The target is the gliding motility lipoprotein GldH from Bacteroidota.

Target sequence: MKRVLPFFALLLLFSCNKNEIFRETLKDFPENRWKTADAQTITIIIEEDIASADINLQFSHVLDPQYTVVPLVVELTSPDGKKEMLYPYLYLKDAENKSLSDCAGDVCDLIIPIKEHVKLAKGNYKLVVKNKFEGPYLPNVLALSVSVAKSK

Starting minibinder sequence: SVEEKRKRLKELQKLLEKYVEEEGKNSEKAKKVYKEYEEILDTLTPKQKQKFGLYPLENLLEKYPD

Computed backbone of the complex, before any changes:
């Protein structure tokens, strides 16, 4: 009787594709503008303690934006209320002015690390992101996504 | 190597935060650490900075009073 073994093997393959434990995408950018005054808020739901996790931010934008670097301010609030401030930068171009984003047609995605190899307690984390672009808004913005995955 | 620079930059950031909190951001210890941090960071490409999460610290320092 061999019918059970193939089913079990398929389940293992399915499980290997699930290192990501959380993802949320914010798309409410009227006229593709992210105002510098507007905070973007995501509640990260962690269903069980994780010994080592990676938190990444994905910035989706229109092809060939007229900026090469964007400072961000990130506030991460743990379930116990502890706050951590992070000051990452979106680098859109390398030193030779080549795109660092992954583009498909007119839609580009840039992924940056926020936290790597961190222990995450069960509970809700609040992530608040603002941009410090020089001006009233950051143009050419399509989406902002947060992902959490178990570290390899 | 880039990995050695990554480790040193992380160490320098911790030292900077400590010295700024203990002695202020205009102290000699804080200024010395900040200078070394910037010098090392400037040897990295934007791609390397982004891949390893290595960033300028001026916005971090804004939260501390003079």
């Amino acid at each position: 009787m061999k019918r059970v073994l193939p089913f079990f093997a398929l389940l293992l393959l399915f499980s290997c594709n699930k290192n990501e434990i959380f993802r949320e995408t914010l798309k409410d950018f009227p006229e593709n503008r992210w105002k510098t005054a507007d905070a973007q808020t995501i509640t990260i739901i962690i269903e069980e303690d994780i010994a080592s996790a990676d938190i990444n931010l994905q910035f989706s934008h229109v092809l060939d934006p007229q900026y090469t670097v964007v400072p961000l301010v990130v506030e991460l609030t743990s379930p116990d209320g502890k706050k951590e401030m992070l000051y990452p930068y979106l680098y859109l171009k390398d030193a030779e002015n080549k795109s660092l984003s992954d583009c498909a047609g007119d839609v580009c995605d840039l992924i940056i690390p926020i936290k790597e190899h961190v222990k995450l307690a069960k509970g809700n984390y609040k992530l608040v992101v603002k941009n410090k672009f020089e001006g009233p808004y950051l143009p050419n913005v399509l989406a902002l996504s947060v992902s959490v995955a178990k570290s390899k | 190597s880039v990995e050695e620079k990554r480790k040193r930059l992380k160490e320098l950031q911790k030292l900077l935060e400590k010295y700024v909190e203990e002695e202020g951001k205009n102290s000699e210890k804080a200024k010395k650490v900040y200078k070394e941090y910037e010098e090392i960071l400037d040897t990295l490409t934007p791609k390397q900075k982004q891949k390893f999460g290595l960033y300028p610290l001026e916005n971090l320092l804004e939260k501390y009073p003079d």

All structures and binding effects here are model predictions, and experiments might show something different.

The first step makes two mutations in the binder, Q13→K + K49→R. Q13, in helix 1, has no steady contact with the target, while K49, in helix 3, rests against the target's Y91. Carrying both, the binder is predicted to bind better than the starting design, and it becomes the current lead. R49 keeps the contact with Y91 and adds a hydrogen bond to it. Elsewhere, the backbone of binder K47 gains a hydrogen bond to target D94, and binder N59 loses one to target Y89. Since K13 stays clear of the target, arginine's broad, donor-rich tip is the likelier source of the gain, though neither mutation is tested alone.

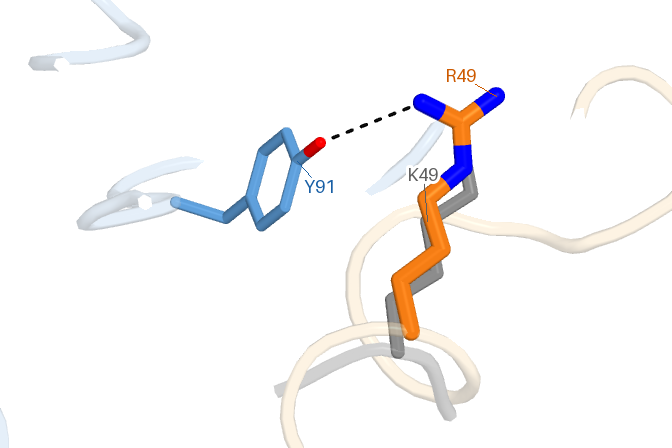
K49→R beside target Y91, with the old side chain in gray, the new one in orange and the target in blue. Each close-up shows one of several predicted models, with close polar atoms joined by dashes; the text goes by what most predictions agree on, which may be fewer bonds.

Next comes K47→R, at a helix 3 lysine that lies against target L100. The variant looks like a far worse binder than the current lead in the prediction, and it is dropped. R47 still meets L100 and forms a salt bridge with target D94 in place of the backbone hydrogen bond. Binder N59 regains its bond to target Y89, but R49 loses its bond to target Y91. The bulkier arginine may shift helix 3 at a cost that the salt bridge does not repay.

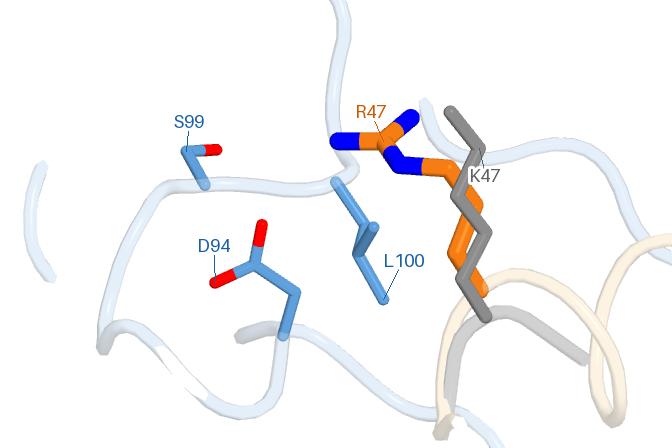
K47→R with target D94, S99 and L100.

Q50→N shortens a helix 3 side chain that, in the current lead, touches target L110 and I112. The predicted effect on binding is favorable, and this variant becomes the current lead. N50 retains both contacts, nestles against target Y91 and hydrogen-bonds to its backbone, a bond glutamine made in the starting design but had since lost. Binder N59 again bonds to target Y89, while the K47 backbone lets go of target D94. With one methylene fewer, the amide probably reaches the target's strand with less strain and less flexibility to give up.

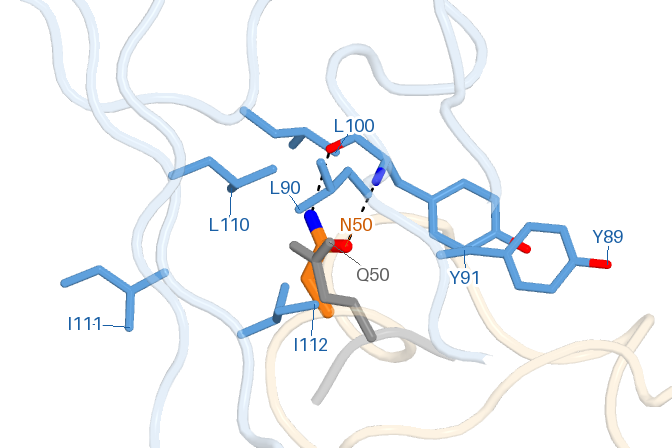
Q50→N among target Y89, L90, Y91, L110 and I112.

N50→Q + L60→A restores the glutamine at that strand-binding position and trims a helix 4 leucine that leans on target Y87. Predicted binding worsens, so the current lead stays. Q50 keeps only target I112, giving up Y91 and L110, while A60 still reaches Y87 and the K47 backbone bond to target D94 returns. The loss agrees with a preference for asparagine at 50, although the smaller side chain at 60 may contribute.

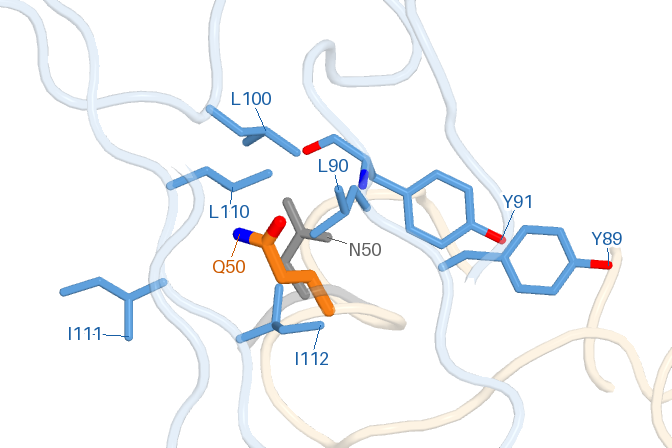
N50→Q among target Y89, L90, Y91, L110 and I112.

R6→M + N59→M replaces two polar residues. R6, in helix 1, forms a salt bridge with target E116; N59, in helix 4, touches target Y87 and hydrogen-bonds to Y89 and K132. With the current lead as the baseline, the pair leaves predicted affinity about level and is not kept. M6 has no steady partner, and binder E62 loses its salt bridge to K132. M59 spreads across target P71, Y87, Y89 and K132. Nonpolar contact may make up for the lost polar bonds, or those bonds may be worth little so near the solvent.

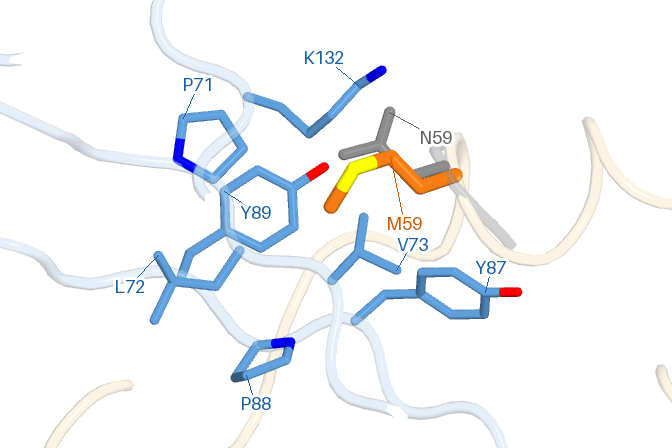
N59→M with target P71, Y87, Y89 and K132.

L60→M revisits the leucine beside target Y87. The variant's modelled grip neither tightens nor loosens, and leucine is retained. Methionine meets the same ring and finds no new partner, suggesting that either greasy side chain covers it adequately.

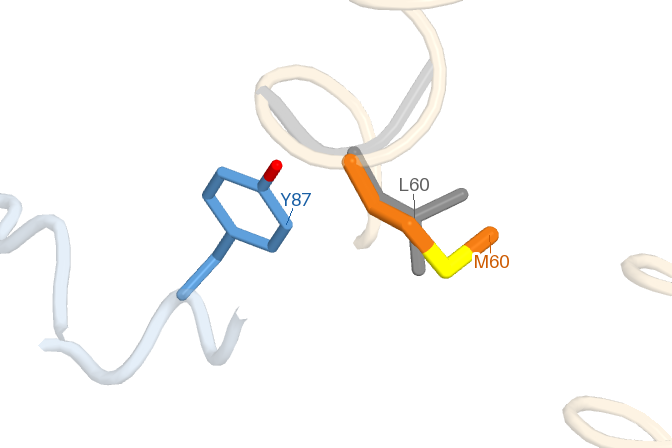
L60→M next to target Y87.

N50→W puts the largest side chain where asparagine bonds to the backbone of target Y91 and touches L110 and I112. Carrying it, the binder is predicted to bind far worse than the current lead, and the mutation is discarded. The variant cannot be placed reliably on the target, so its contacts are unknown. An indole is probably too large for this site, and it cannot reproduce the geometry of a short amide.

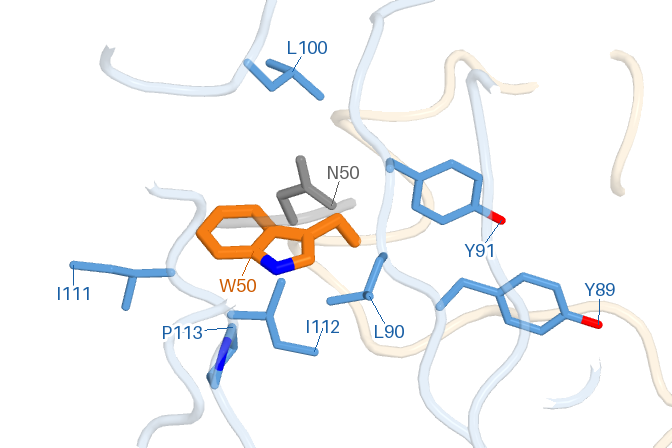
N50→W with target Y89, L90, Y91, I112 and P113.

Y55→N + P56→L alters the binder loop between helices 3 and 4, where Y55 lies against target P88 and Y89, and P56 against Y89. This variant looks like a far worse binder in the model and is set aside. N55 moves over to target Y87 and bonds to its backbone, while L56 still touches Y89. The backbones of binder L56 and L54 bond to those of target Y87 and Y89, respectively, and binder N59 loses its bond to Y89. The new bonds apparently cannot replace the tyrosine's broad surface, the proline's rigidity, or both.

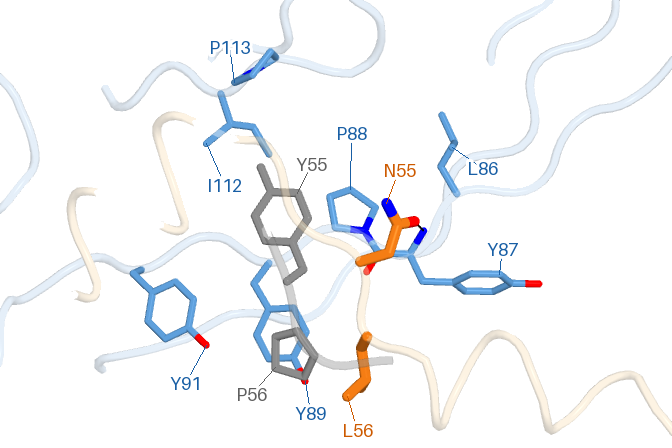
Y55→N + P56→L with target Y87, P88 and Y89.

N59→I + L60→F changes neighbors in helix 4 that both touch target Y87, with N59 also bonding to target Y89 and K132. The computed effect on binding is neutral, and the current lead stands. I59 trades those hydrogen bonds for nonpolar contact with target P71, Y87 and K132, and F60 stays on Y87. Binder Y55 gains a hydrogen bond to the backbone of target P113. This patch seems to accept quite different chemistry without rewarding it.

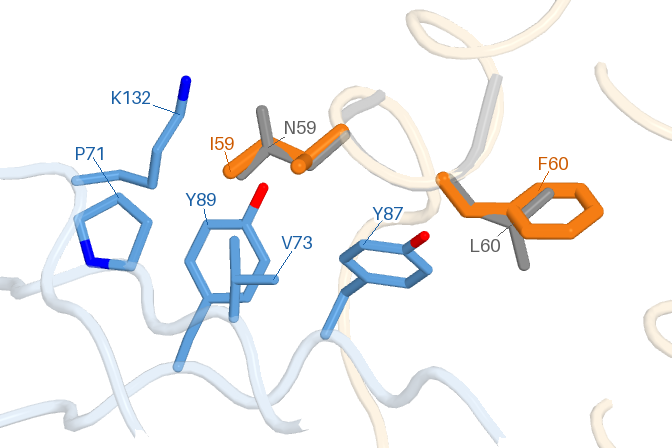
N59→I + L60→F with target P71, Y87, Y89 and K132.

K51→Q removes a charge from a helix 3 residue that only grazes target P113. Predicted binding holds, and the mutation is not adopted. Glutamine is just as peripheral, so the charge here probably matters little.

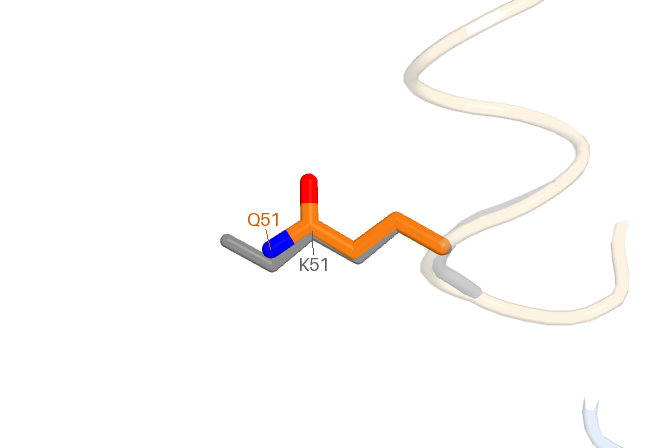
K51→Q, with no target residue close enough to be drawn.

K47→E + L60→M reverses the charge next to target L100 and again swaps the leucine on target Y87. Relative to the current lead, the pair keeps predicted affinity near baseline and is not carried forward. Both new residues keep their predecessors' partners. Since L60→M alone is neutral, position 47 appears not to need a positive charge. Lysine and glutamate can each lay a carbon stem against L100, so arginine's earlier penalty may come from its larger tip or the way it engages target D94.

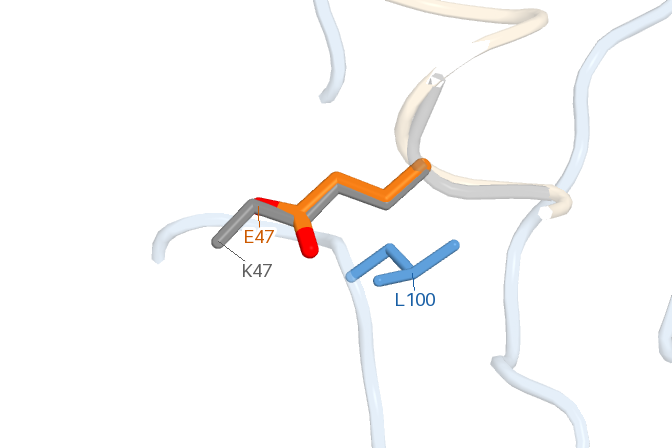
K47→E beside target L100.

F52→M + K63→I changes two residues on the fringe: F52, in helix 3, skims target P113 and E116, and K63, in helix 4, skims Y87. The variant's predicted grip loosens, and it is dropped. Both replacements remain marginal, but binder N50 slips off target L110 and N59 loses its close fit against target K132, while binder E58 gains a hydrogen bond to target Y89. The effect looks indirect. F52 may brace the binder's own fold, or isoleucine may suit helix 4 poorly, and this step cannot separate the two.

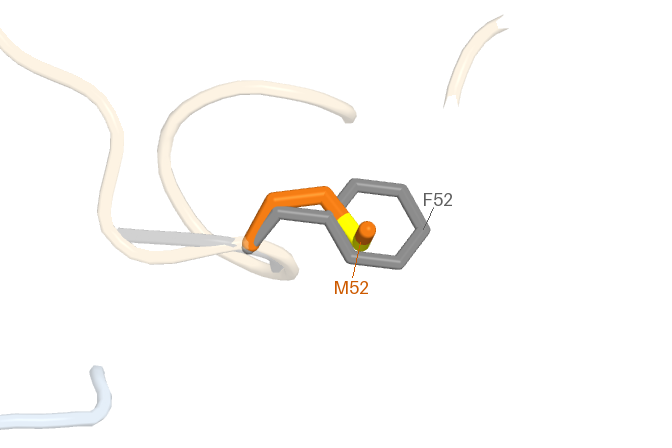
F52→M, with no target residue near enough to appear.

P46→I + F52→V changes the same fringe phenylalanine along with a helix 3 proline that sits against target Y91 and D94. Carrying these mutations, the binder is expected to bind far worse than the current lead, which stays in place. No dependable bound arrangement emerges, so contacts cannot explain the loss. Both replacements are beta-branched, a shape that helices tend to disfavor, and either could disturb how helix 3 meets the target.

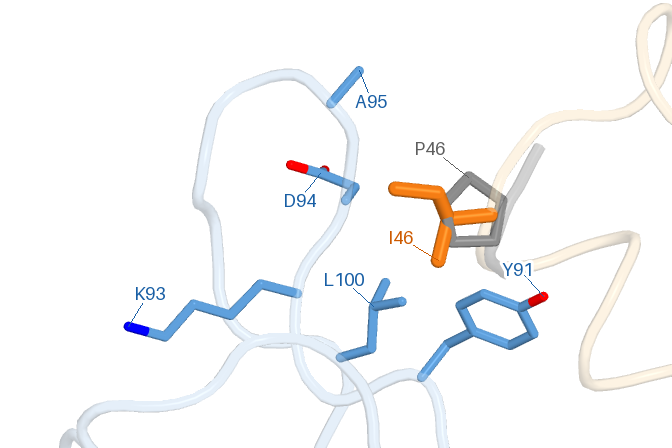
P46→I, with the variant laid onto the earlier design's pose, near target Y91, K93, D94 and A95.

K63→R keeps the positive charge on the helix 4 residue that brushes target Y87. In the prediction the variant looks like neither a better nor a worse binder, and lysine remains. R63 settles against target M85 and Y87. Contact at this edge may only just pay for holding a long, flexible side chain still.

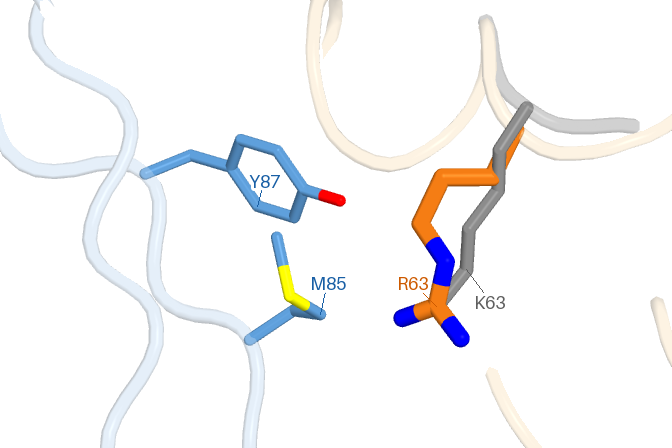
K63→R with target M85 and Y87.

R6→N replaces, this time on its own, the helix 1 arginine paired with target E116. The predicted effect on binding is neutral, and the current lead is unchanged. N6 makes no steady contact, so the salt bridge appears dispensable, as ion pairs often are when water can satisfy both charges.

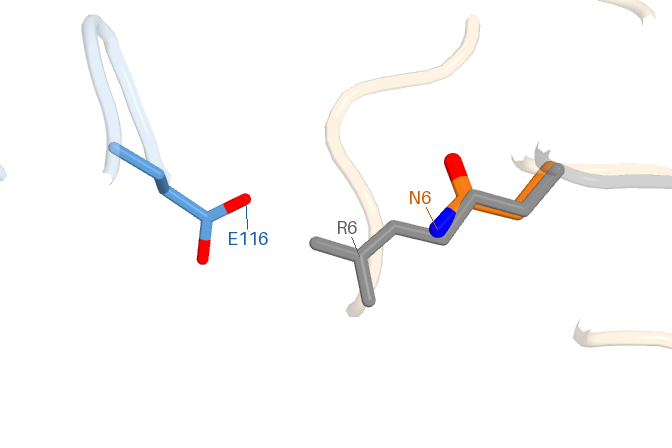
R6→N near target E116.

E58→R + N59→Y reverses a helix 4 charge that lies just within reach of target Y89 and enlarges the asparagine bonded to target Y89 and K132. Predicted binding worsens sharply, and the pair is rejected. R58 remains peripheral, while Y59 covers target P71, Y87, Y89 and K132 without the hydrogen bonds. Binder E62 loses its salt bridge to K132, and N50 loses target L110. Tyrosine's bulk may lever the binder out of position, or the added positive charge may be unwelcome near K132; neither is tested alone.

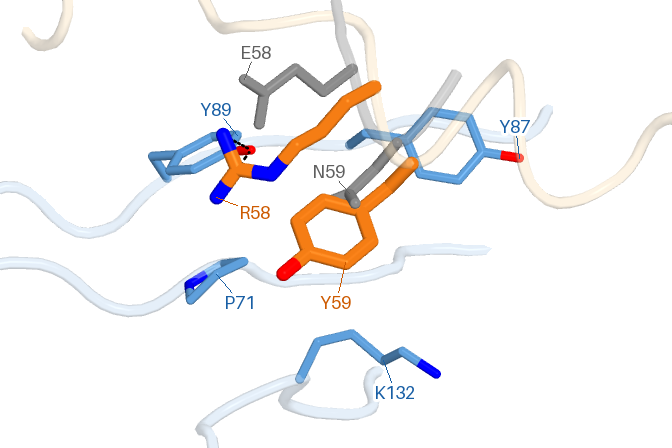
E58→R + N59→Y with target P71, Y87, Y89 and K132.

N59→H places a smaller ring at the asparagine that meets target Y87, Y89 and K132. Against the current lead, predicted affinity stays about the same, and asparagine is kept. H59 touches all three without hydrogen-bonding to them. Binder E58 picks up a bond to Y89, and E62 loses its salt bridge to K132. As with methionine and isoleucine, a side chain of moderate size seems enough here.

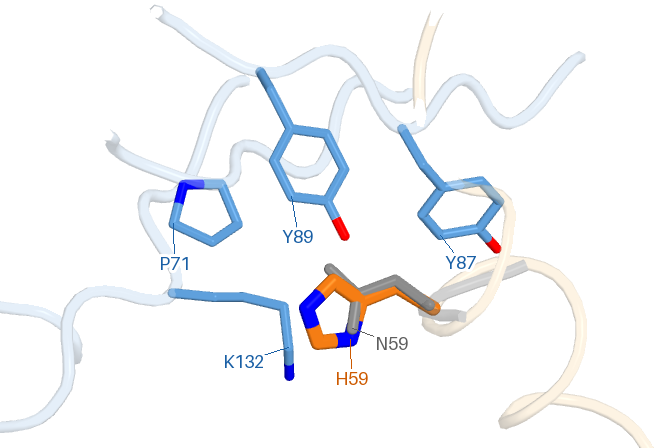
N59→H with target P71, Y87, Y89 and K132.

The best design overall carries Q13→K + K49→R + Q50→N. It is predicted to bind far better than the starting design, and its interface is modelled with confidence.

Final sequence: SVEEKRKRLKELKKLLEKYVEEEGKNSEKAKKVYKEYEEILDTLTPKQRNKFGLYPLENLLEKYPD

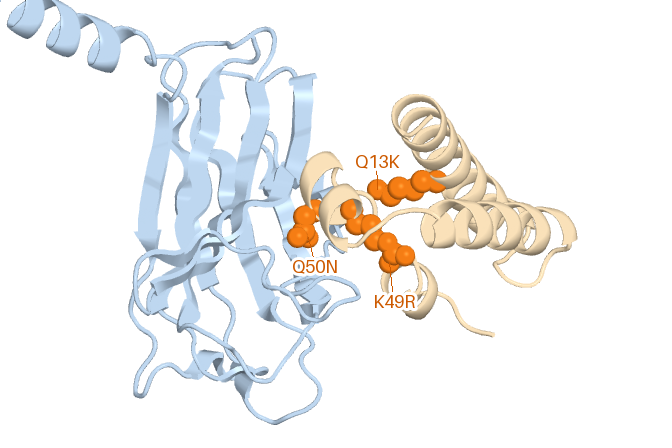
The final complex, with the target in pale blue, the binder in pale orange and the side chains that differ from the start as orange spheres.

The predictions favor a binder that fits closely along the target's Y87, Y89 and Y91 and reaches L110 and I112. The clearest preference is at binder position 50, where a short asparagine amide bonds to the backbone of Y91; glutamine does less well and tryptophan far less. Arginine at 49 appears to help by both lying against Y91 and hydrogen-bonding to it. The aromatic Y55, the rigid P56 and P46, and the bulky F52 are best retained, although each was changed only alongside another residue.

Around that core the predictions are more permissive. Binder position 59 accepts asparagine, methionine, isoleucine or histidine, position 60 accepts leucine, methionine or phenylalanine, and position 47 takes lysine or glutamate. The salt bridges to target E116 and K132 appear optional. The predictions argue against arginine at 47, a large ring at 50, arginine at 58 combined with tyrosine at 59, and trading the loop's shape for extra hydrogen bonds.